User: What surface of the target does this nanobody cover?

The target, a translation elongation factor EFTu-like domain-containing protein: MAEEQEGQQIGVVSNFFDHVSVAAVKLEGDLKVGDTVRFVGGETDFEQKIESMQIQHDKVEEAKAGDEIGVKVSDKVRKGYKVYKVE

The starting nanobody: EVQLVESGGGLVQPGRSLTLSCAASGFSSGILAATWYRQAPGKQRELVAFIVFEYIAYADSVKGRFTISRDNAKNSIYLQMNSLRPEDTALYYCAALPYPALGDDDDPEYWGQGTQVTVSS

Co-folded model of the target and the binder:
Amino acid sequence: MAEEQEGQQIGVVSNFFDHVSVAAVKLEGDLKVGDTVRFVGGETDFEQKIESMQIQHDKVEEAKAGDEIGVKVSDKVRKGYKVYKVE
Amino acid sequence: EVQLVESGGGLVQPGRSLTLSCAASGFSSGILAATWYRQAPGKQRELVAFIVFEYIAYADSVKGRFTISRDNAKNSIYLQMNSLRPEDTALYYCAALPYPALGDDDDPEYWGQGTQVTVSS
């Protein structure tokens, strides 16, 4: 692979809950458990495999554009950071 | 029309237990996150317990003694307080973020009026 690992943008961080290291992400595309995403904003740029995600109070295996999901993240993110699906 | 109403406070002896309840009404899409805060006279307000989605955090001073929970069907949040100490004396109040969230865990959108907990021998 000769290019950057920039995938399709599939969401934007809508909130970050520091006490639990959880990002809320407003999705603009489809996402499934097992997919890898990349969080990008400011000087932050990291990849993370989605091992679990939640809508409201329920774990889900897949989510679609328009959903707001909760995911635990390995690094701090901020509202407005972009989320890419790594292909 | 959004309301959070706390109940369950009171005067108790050290070592006893109390359960606080926070009844939520007027939330059309439900509650995304909820927090129990407390404020003692002359002190800054402090976070006691926080829940968002199914993730939970506690202040170090209450870990192992307090448990936050919620009943989504009743739109209610609870704080079980065991092994109460005099230093737990405070006004306890709940706060909530609706779904979808517009605030964060340090600036909740809706607040209750509070319920007093006094732990004294």
């Amino acid at each position: 692979m000769a290019e950057e690992q920039e995938g399709q943008q599939i969401g934007v961080v809508s909130n970050f809950f520091d006490h639990v290291s959880v990002a809320a992400v407003k999705l603009e595309g489809d996402l499934k458990v097992g997919d890898t995403v990349r969080f990008v904003g400011g000087e932050t740029d990291f990849e993370q495999k989605i091992e679990s995600m939640q809508i409201q109070h329920d774990k889900v295996e897949e989510a679609k554009a328009g959903d707001e999901i909760g995911v635990k993240v390995s690094d701090k993110v901020r509202k407005g950071y972009k989320v890419y699906k790594v292909e | 029309e959004v309301q959070l109403v706390e109940s369950g406070g009171g005067l108790v002896q050290p070592g006893r237990s109390l359960t606080l309840s926070c009844a939520a009404s007027g939330f059309s899409s439900g509650i995304l996150a909820a927090t129990w805060y407390r404020q003692a006279p002359g002190k800054q307000r402090e976070l006691v317990a926080f829940i968002v989605f199914e993730y939970i955090a506690y202040a170090d001073s209450v870990k192992g003694r307090f448990t936050i929970s919620r009943d989504n069907a009743k739109n209610s949040i609870y704080l079980q307080m065991n092994s109460l100490r005099p230093e737990d004396t405070a006004l306890y109040y709940c706060a909530a973020l609706p779904y979808p969230a517009l605030g964060d865990d340090d600036d909740p959108e809706y607040w209750g009026q509070g319920t007093q907990v006094t732990v004294s021998s």

Reply: It covers several strands and their adjoining loops. CDR2 lies across the target's F17, V20 and V22, CDR1 and the framework meet its H57, and CDR3 reaches its N15 and H19. Numbering is sequential along each chain and follows no antibody scheme. All structures and outcomes here are computed, not measured.

User: The first step is P100Y. Does the variant gain or lose affinity?

Reply: Neither; predicted affinity is about unchanged. Proline at this CDR3 position only grazes the target's E68, and tyrosine only grazes E68 and K26. The binder's A33 gains contact with target F17, while its G103 and D105 lose hydrogen bonds. The starting design remains the baseline, the best so far, on which each step builds.

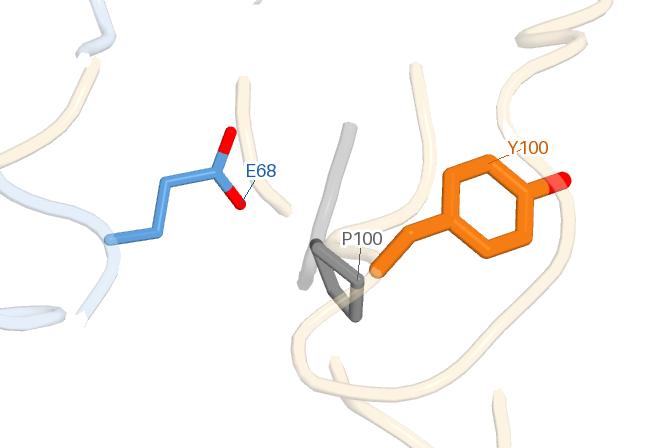
P100Y beside target E68, with the old side chain gray, the new one orange and target residues blue. These views use one predicted model apiece and draw its polar contacts as dashes; the description keeps to bonds found in a majority of the models.

User: Would the D105S variant bind less well than the baseline?

Reply: No, it is predicted to bind about as well, so the baseline stays. The CDR3 aspartate rests against target F17 and H19 and hydrogen-bonds to the backbone of D18 and H19. Serine instead bonds through its own backbone to target N15. A new salt bridge from binder D104 to target R78 may help compensate.

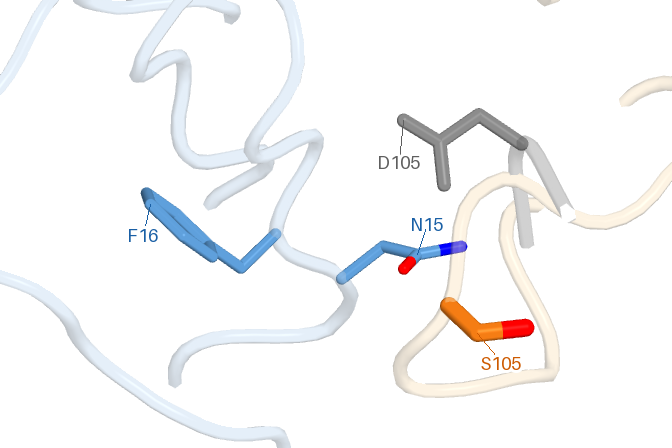
D105S near target N15 and F16, with the old binder laid onto the new pose.

User: Does D105R make the binder less effective?

Reply: No, about equally effective in the prediction, and it is not kept. Arginine gives up the aspartate's contacts and merely brushes target K79. Together with the serine result, this suggests those contacts are dispensable.

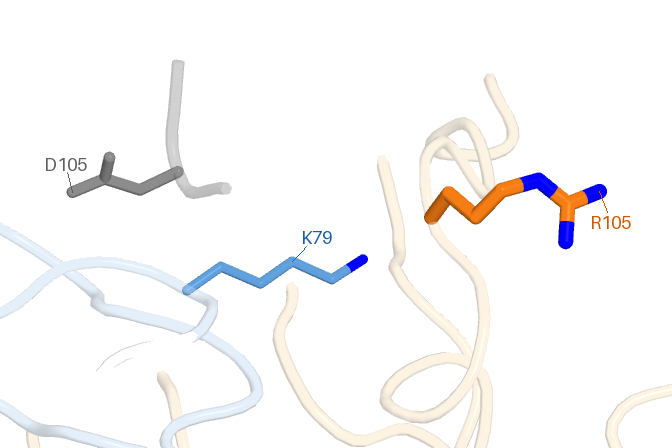
D105R near target K79, with the old binder laid onto the new pose.

User: Tell me whether S29N gains or loses affinity.

Reply: Neither; computed affinity stays level, and the baseline stands. The CDR1 serine hardly reaches target Q56, and asparagine finds no lasting partner, so the position appears peripheral.

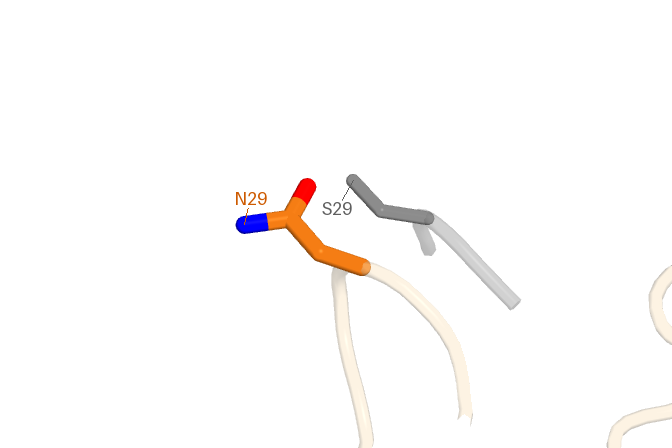
S29N, with no target residue close enough to draw.

User: Would F53N bind less well?

Reply: Yes, it is predicted to bind less well and is dropped. The CDR2 phenylalanine lies against target V22, Q54, Q56, I69 and G70. With asparagine, the binder cannot be placed reliably. A small polar amide probably cannot replace the broad face of a ring.

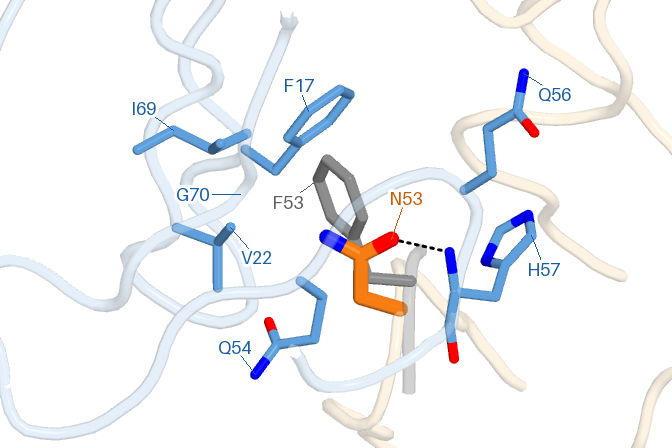
F53N among target V22, Q54, Q56, I69 and G70.

User: Does F53Y render the binder less effective?

Reply: No, more effective by prediction, and it becomes the baseline. Tyrosine keeps the ring against target V22, Q54, Q56 and G70, though not I69. Elsewhere, binder A33 meets target F17 and binder F50 meets target H19, while CDR3 loses some hydrogen bonds. An aromatic ring seems to suit this site, but the added hydroxyl has no evident partner to explain the gain.

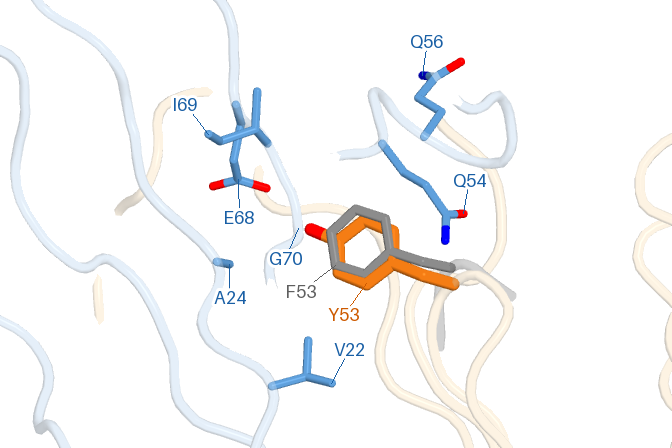
F53Y among target V22, Q54, Q56, I69 and G70.

User: Does V52L gain or lose affinity?

Reply: It loses predicted affinity, so valine stays. This CDR2 residue touches target F17, and leucine reaches V22 as well, but binder Y99 loses its hydrogen bond to the backbone of target Q56. The extra bulk may disturb how the neighboring loops sit.

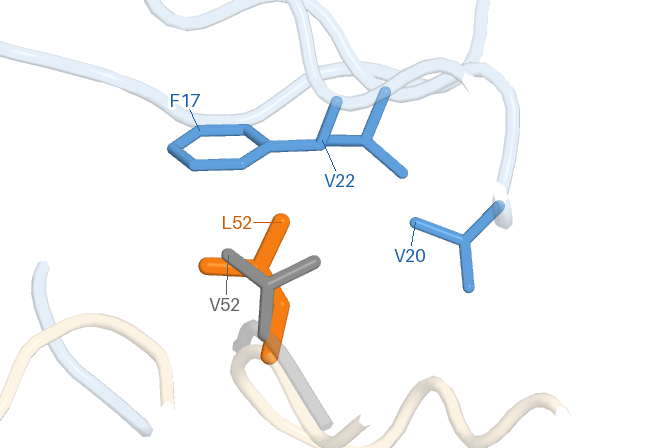
V52L beside target F17, V20 and V22.

User: Would F50S bind less well than the baseline?

Reply: Yes, less well as modelled, and it is set aside. The CDR2 phenylalanine spans target F17, H19 and V20, whereas serine only skims H19 and V20. It likely leaves much of this aromatic and nonpolar patch uncovered.

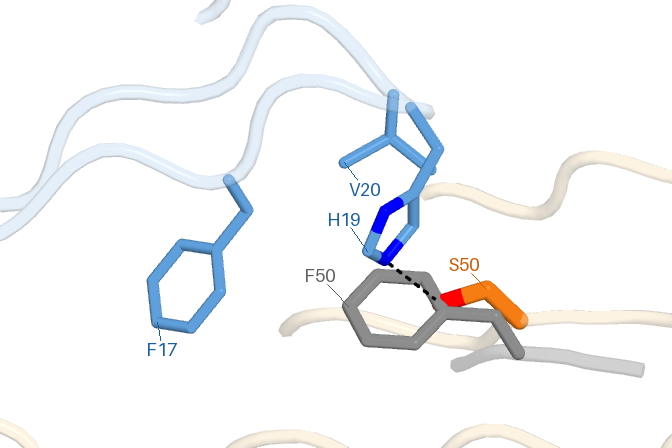
F50S facing target F17, H19 and V20.

User: Does E54W make the binder less effective?

Reply: Yes, it is expected to be less effective, so glutamate stays. In CDR2, it hydrogen-bonds to target Q54 and forms a salt bridge with K59. The tryptophan variant adopts a different pose, with the ring against target N15, F17, A24 and G70. The lost polar contacts may help hold the original orientation.

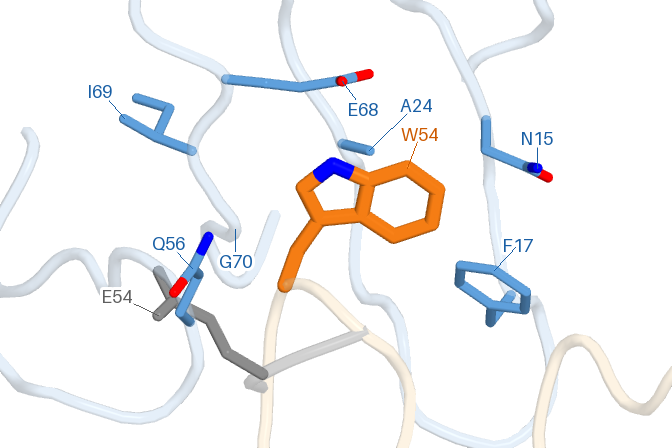
E54W near target N15, F17, A24 and G70, with the old binder laid onto the new pose.

User: Tell me whether V52A, L97Q, Y99F and D107N together gain or lose affinity.

Reply: They gain predicted affinity, and all four enter the baseline. In CDR2, alanine keeps valine's contact with target F17. In CDR3, glutamine largely gives up leucine's contact with that ring, and position 107 has no steady partner before or after. F99 lacks tyrosine's hydrogen bond to target Q56 but lies against both Q56 and H57. Binder A101 also gains a backbone hydrogen bond to target S14. This step cannot assign credit to any one substitution.

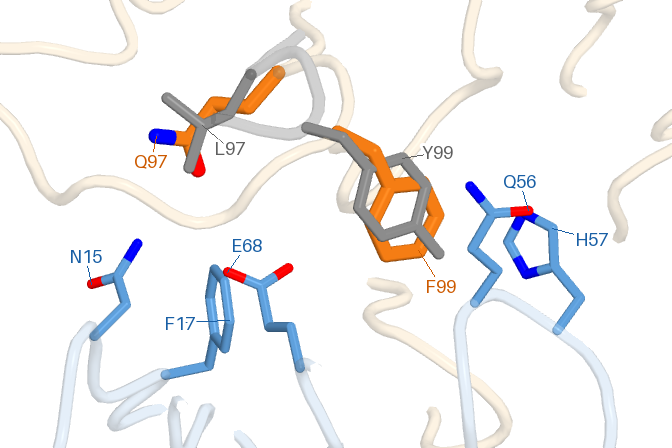
Y99F and L97Q near target N15, F17, Q56 and H57.

User: Would F50S bind less well on this new baseline?

Reply: Yes, far less well in the prediction, and it is dropped again. Serine retains target H19 but loses F17 and V20, and binder A101 loses its backbone hydrogen bonds to target S14 and E68. With less nonpolar bulk at binder positions 52 and 97, covering target F17 may now depend more on the phenylalanine.

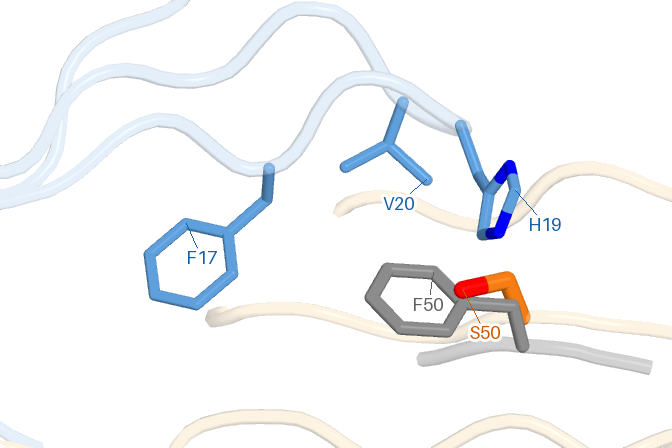
F50S beside target F17, H19 and V20.

User: Do S29Y, E54D, Y55P and F99L together make the binder less effective?

Reply: Yes, far less effective by prediction, so none is kept. In the baseline, binder E54 pairs with target K59, Y55 covers target V20, V22 and K72, and F99 meets target Q56 and H57, while S29 makes little contact. The variant has no dependable placement. Removing rings, shortening the acid or constraining CDR2 with proline could each contribute.

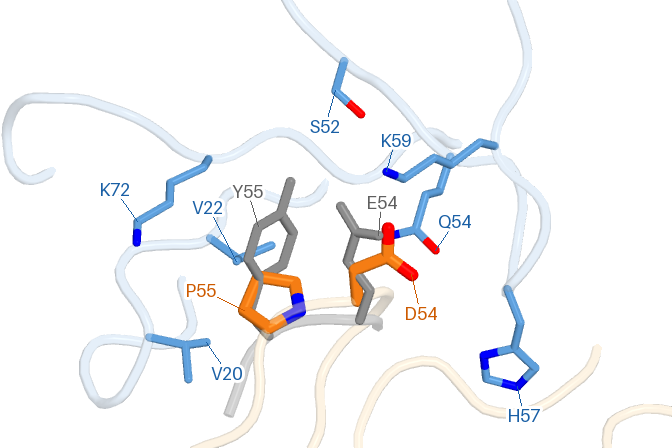
Y55P and E54D near target V20, V22, Q54, K59 and K72.

User: Does the combination E54W, Y55I, G103W and D106Y gain or lose affinity?

Reply: It loses a great deal of predicted affinity and is discarded. It removes the acids that pair with target K59 and K79, takes the ring off target V20 and V22, and enlarges a CDR3 glycine that had only faint contacts. No trustworthy pose emerges, so the cause remains unresolved.

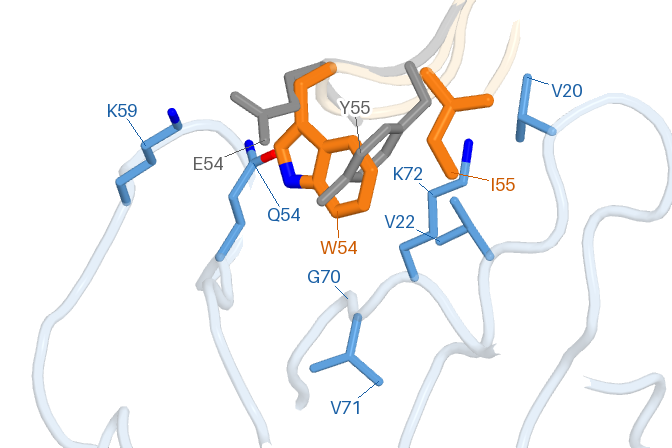
E54W and Y55I near target V20, V22, Q54 and K59, with the variant laid onto the earlier design's pose.

User: Would I56T bind less well?

Reply: Yes, modelled binding is weaker, so isoleucine stays. Either residue at this CDR2 position only grazes target V20, so the local contacts do not explain the result. Over in CDR3, A101 loses its backbone hydrogen bonds to target S14 and E68.

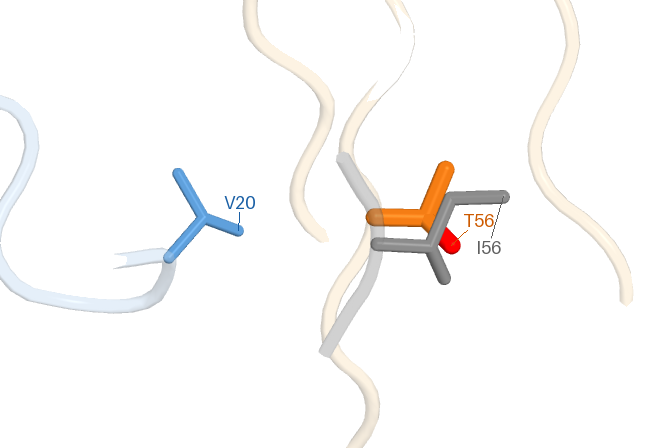
I56T beside target V20.

User: Does D106P render the binder less effective?

Reply: Yes, less effective as computed, and the baseline holds. The CDR3 aspartate forms a salt bridge with target K79, which uncharged proline merely brushes. Binder A101 again loses its backbone hydrogen bonds, so proline may also reshape the loop.

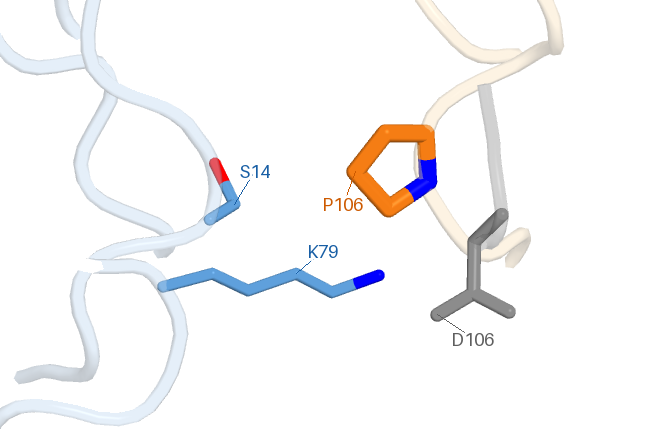
D106P near target S14 and K79, with the old binder laid onto the new pose.

User: Tell me whether L32Y, F50I, Y55H and G103S together gain or lose affinity.

Reply: Predicted affinity falls sharply, and none is kept. Binder positions 32 and 50 both lose contact with target F17, and isoleucine only skims H19 and V20. Histidine keeps tyrosine's contacts with target V20, V22 and K72, while serine at 103 finds no lasting partner. CDR3 also loses backbone hydrogen bonds and its salt bridge to target K79. Uncovering target F17 is a plausible cause, but this step cannot separate the substitutions.

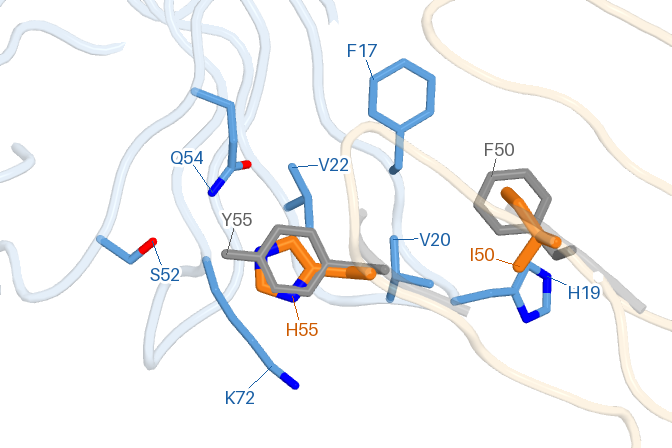
Y55H and F50I near target F17, H19, V20, V22 and K72.

User: Would F99Y bind less well than the baseline?

Reply: Yes, it is predicted to bind less well, so phenylalanine stays. Tyrosine hydrogen-bonds to the backbone of target Q56 and H57 but no longer rests against H57. Binder R70 also loses that histidine, and binder D106 loses its salt bridge. This reversal isolates Y99F from its earlier group and suggests that accommodating the hydroxyl costs more than its bonds return.

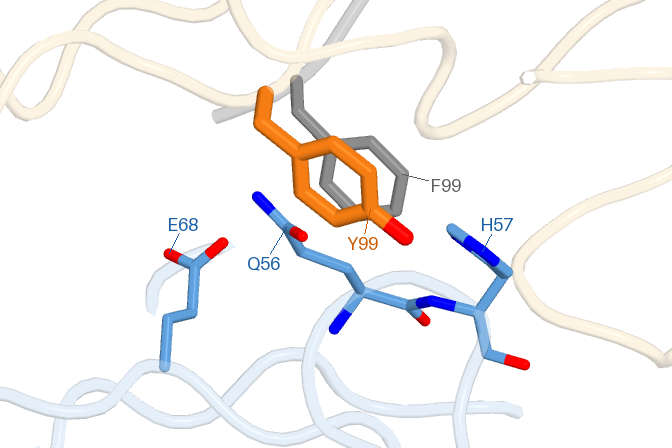
F99Y beside target Q56, H57 and E68.

User: Does G103L make the binder less effective?

Reply: No, it is predicted to be more effective and becomes the baseline. The CDR3 glycine only skims target S14, N15 and K79, whereas leucine settles against V12, S14 and K26. It plausibly buries the valine and the nonpolar stem of the lysine. Binder Q97 and D105 gain hydrogen bonds to target N15 and K79 respectively, although binder D106 loses its salt bridge.

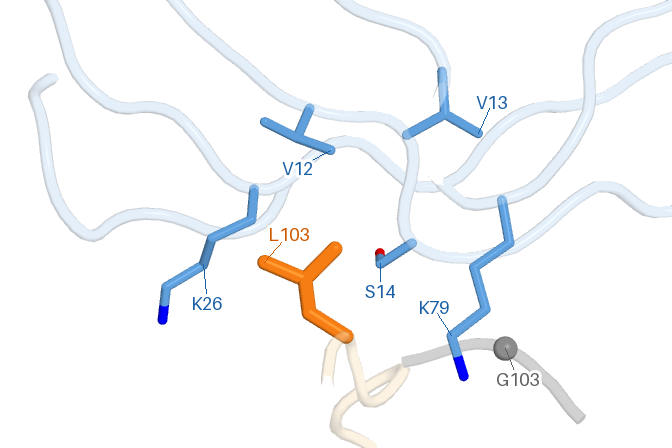
G103L near target V12, S14 and K26, with the old binder laid onto the new pose.

User: Does P100N gain or lose affinity?

Reply: It loses a great deal of predicted affinity, so proline stays. Proline hardly touches target E68, and asparagine has no steady partner. However, binder A101 loses contacts with target S14 and E68, and binder I31 loses its backbone hydrogen bond to target H57. Proline may support the present shape of CDR3, though tyrosine is tolerated here in the starting design.

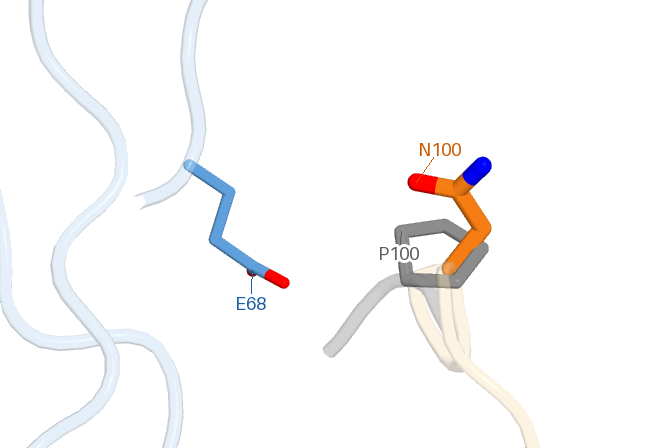
P100N beside target E68.

User: Which design is best overall?

Reply: The one carrying V52A, F53Y, L97Q, Y99F, G103L and D107N. It is predicted to bind far better than the start, with a confidently modelled interface.

Its sequence: EVQLVESGGGLVQPGRSLTLSCAASGFSSGILAATWYRQAPGKQRELVAFIAYEYIAYADSVKGRFTISRDNAKNSIYLQMNSLRPEDTALYYCAAQPFPALLDDDNPEYWGQGTQVTVSS

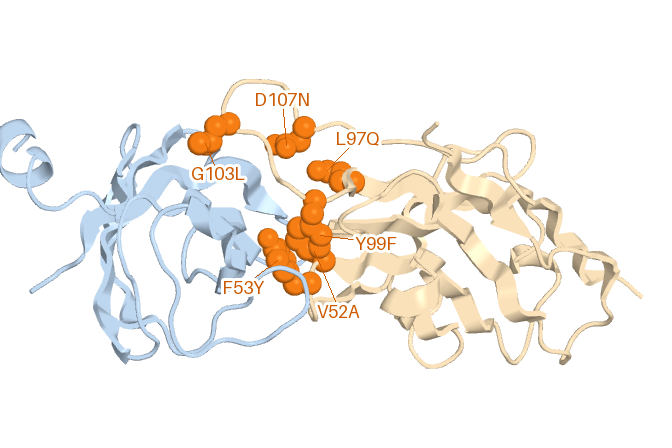
The final complex, with the target pale blue, the binder pale orange and side chains that differ from the start as orange spheres.

User: What does this target want from a binder?

Reply: The predictions favor aromatic cover from CDR2: F50 over target F17, H19 and V20, and Y53 over target V22, Q54 and G70. Binder Y55 adjoins them, though it is never changed alone. They also favor a compact residue at binder position 52 and glutamate at 54, facing target Q54 and K59. In CDR3, they favor phenylalanine at 99 against target Q56 and H57, leucine at 103 against target V12, S14 and K26, and a loop shape that lets A101 reach target S14 and E68.

They disfavor small polar residues at binder positions 50 and 53, leucine at 52, tryptophan at 54 and tyrosine at 99, as well as I56T, P100N and D106P. Positions 29 and 105 appear more forgiving, but sparse contact alone does not make a position safe to change.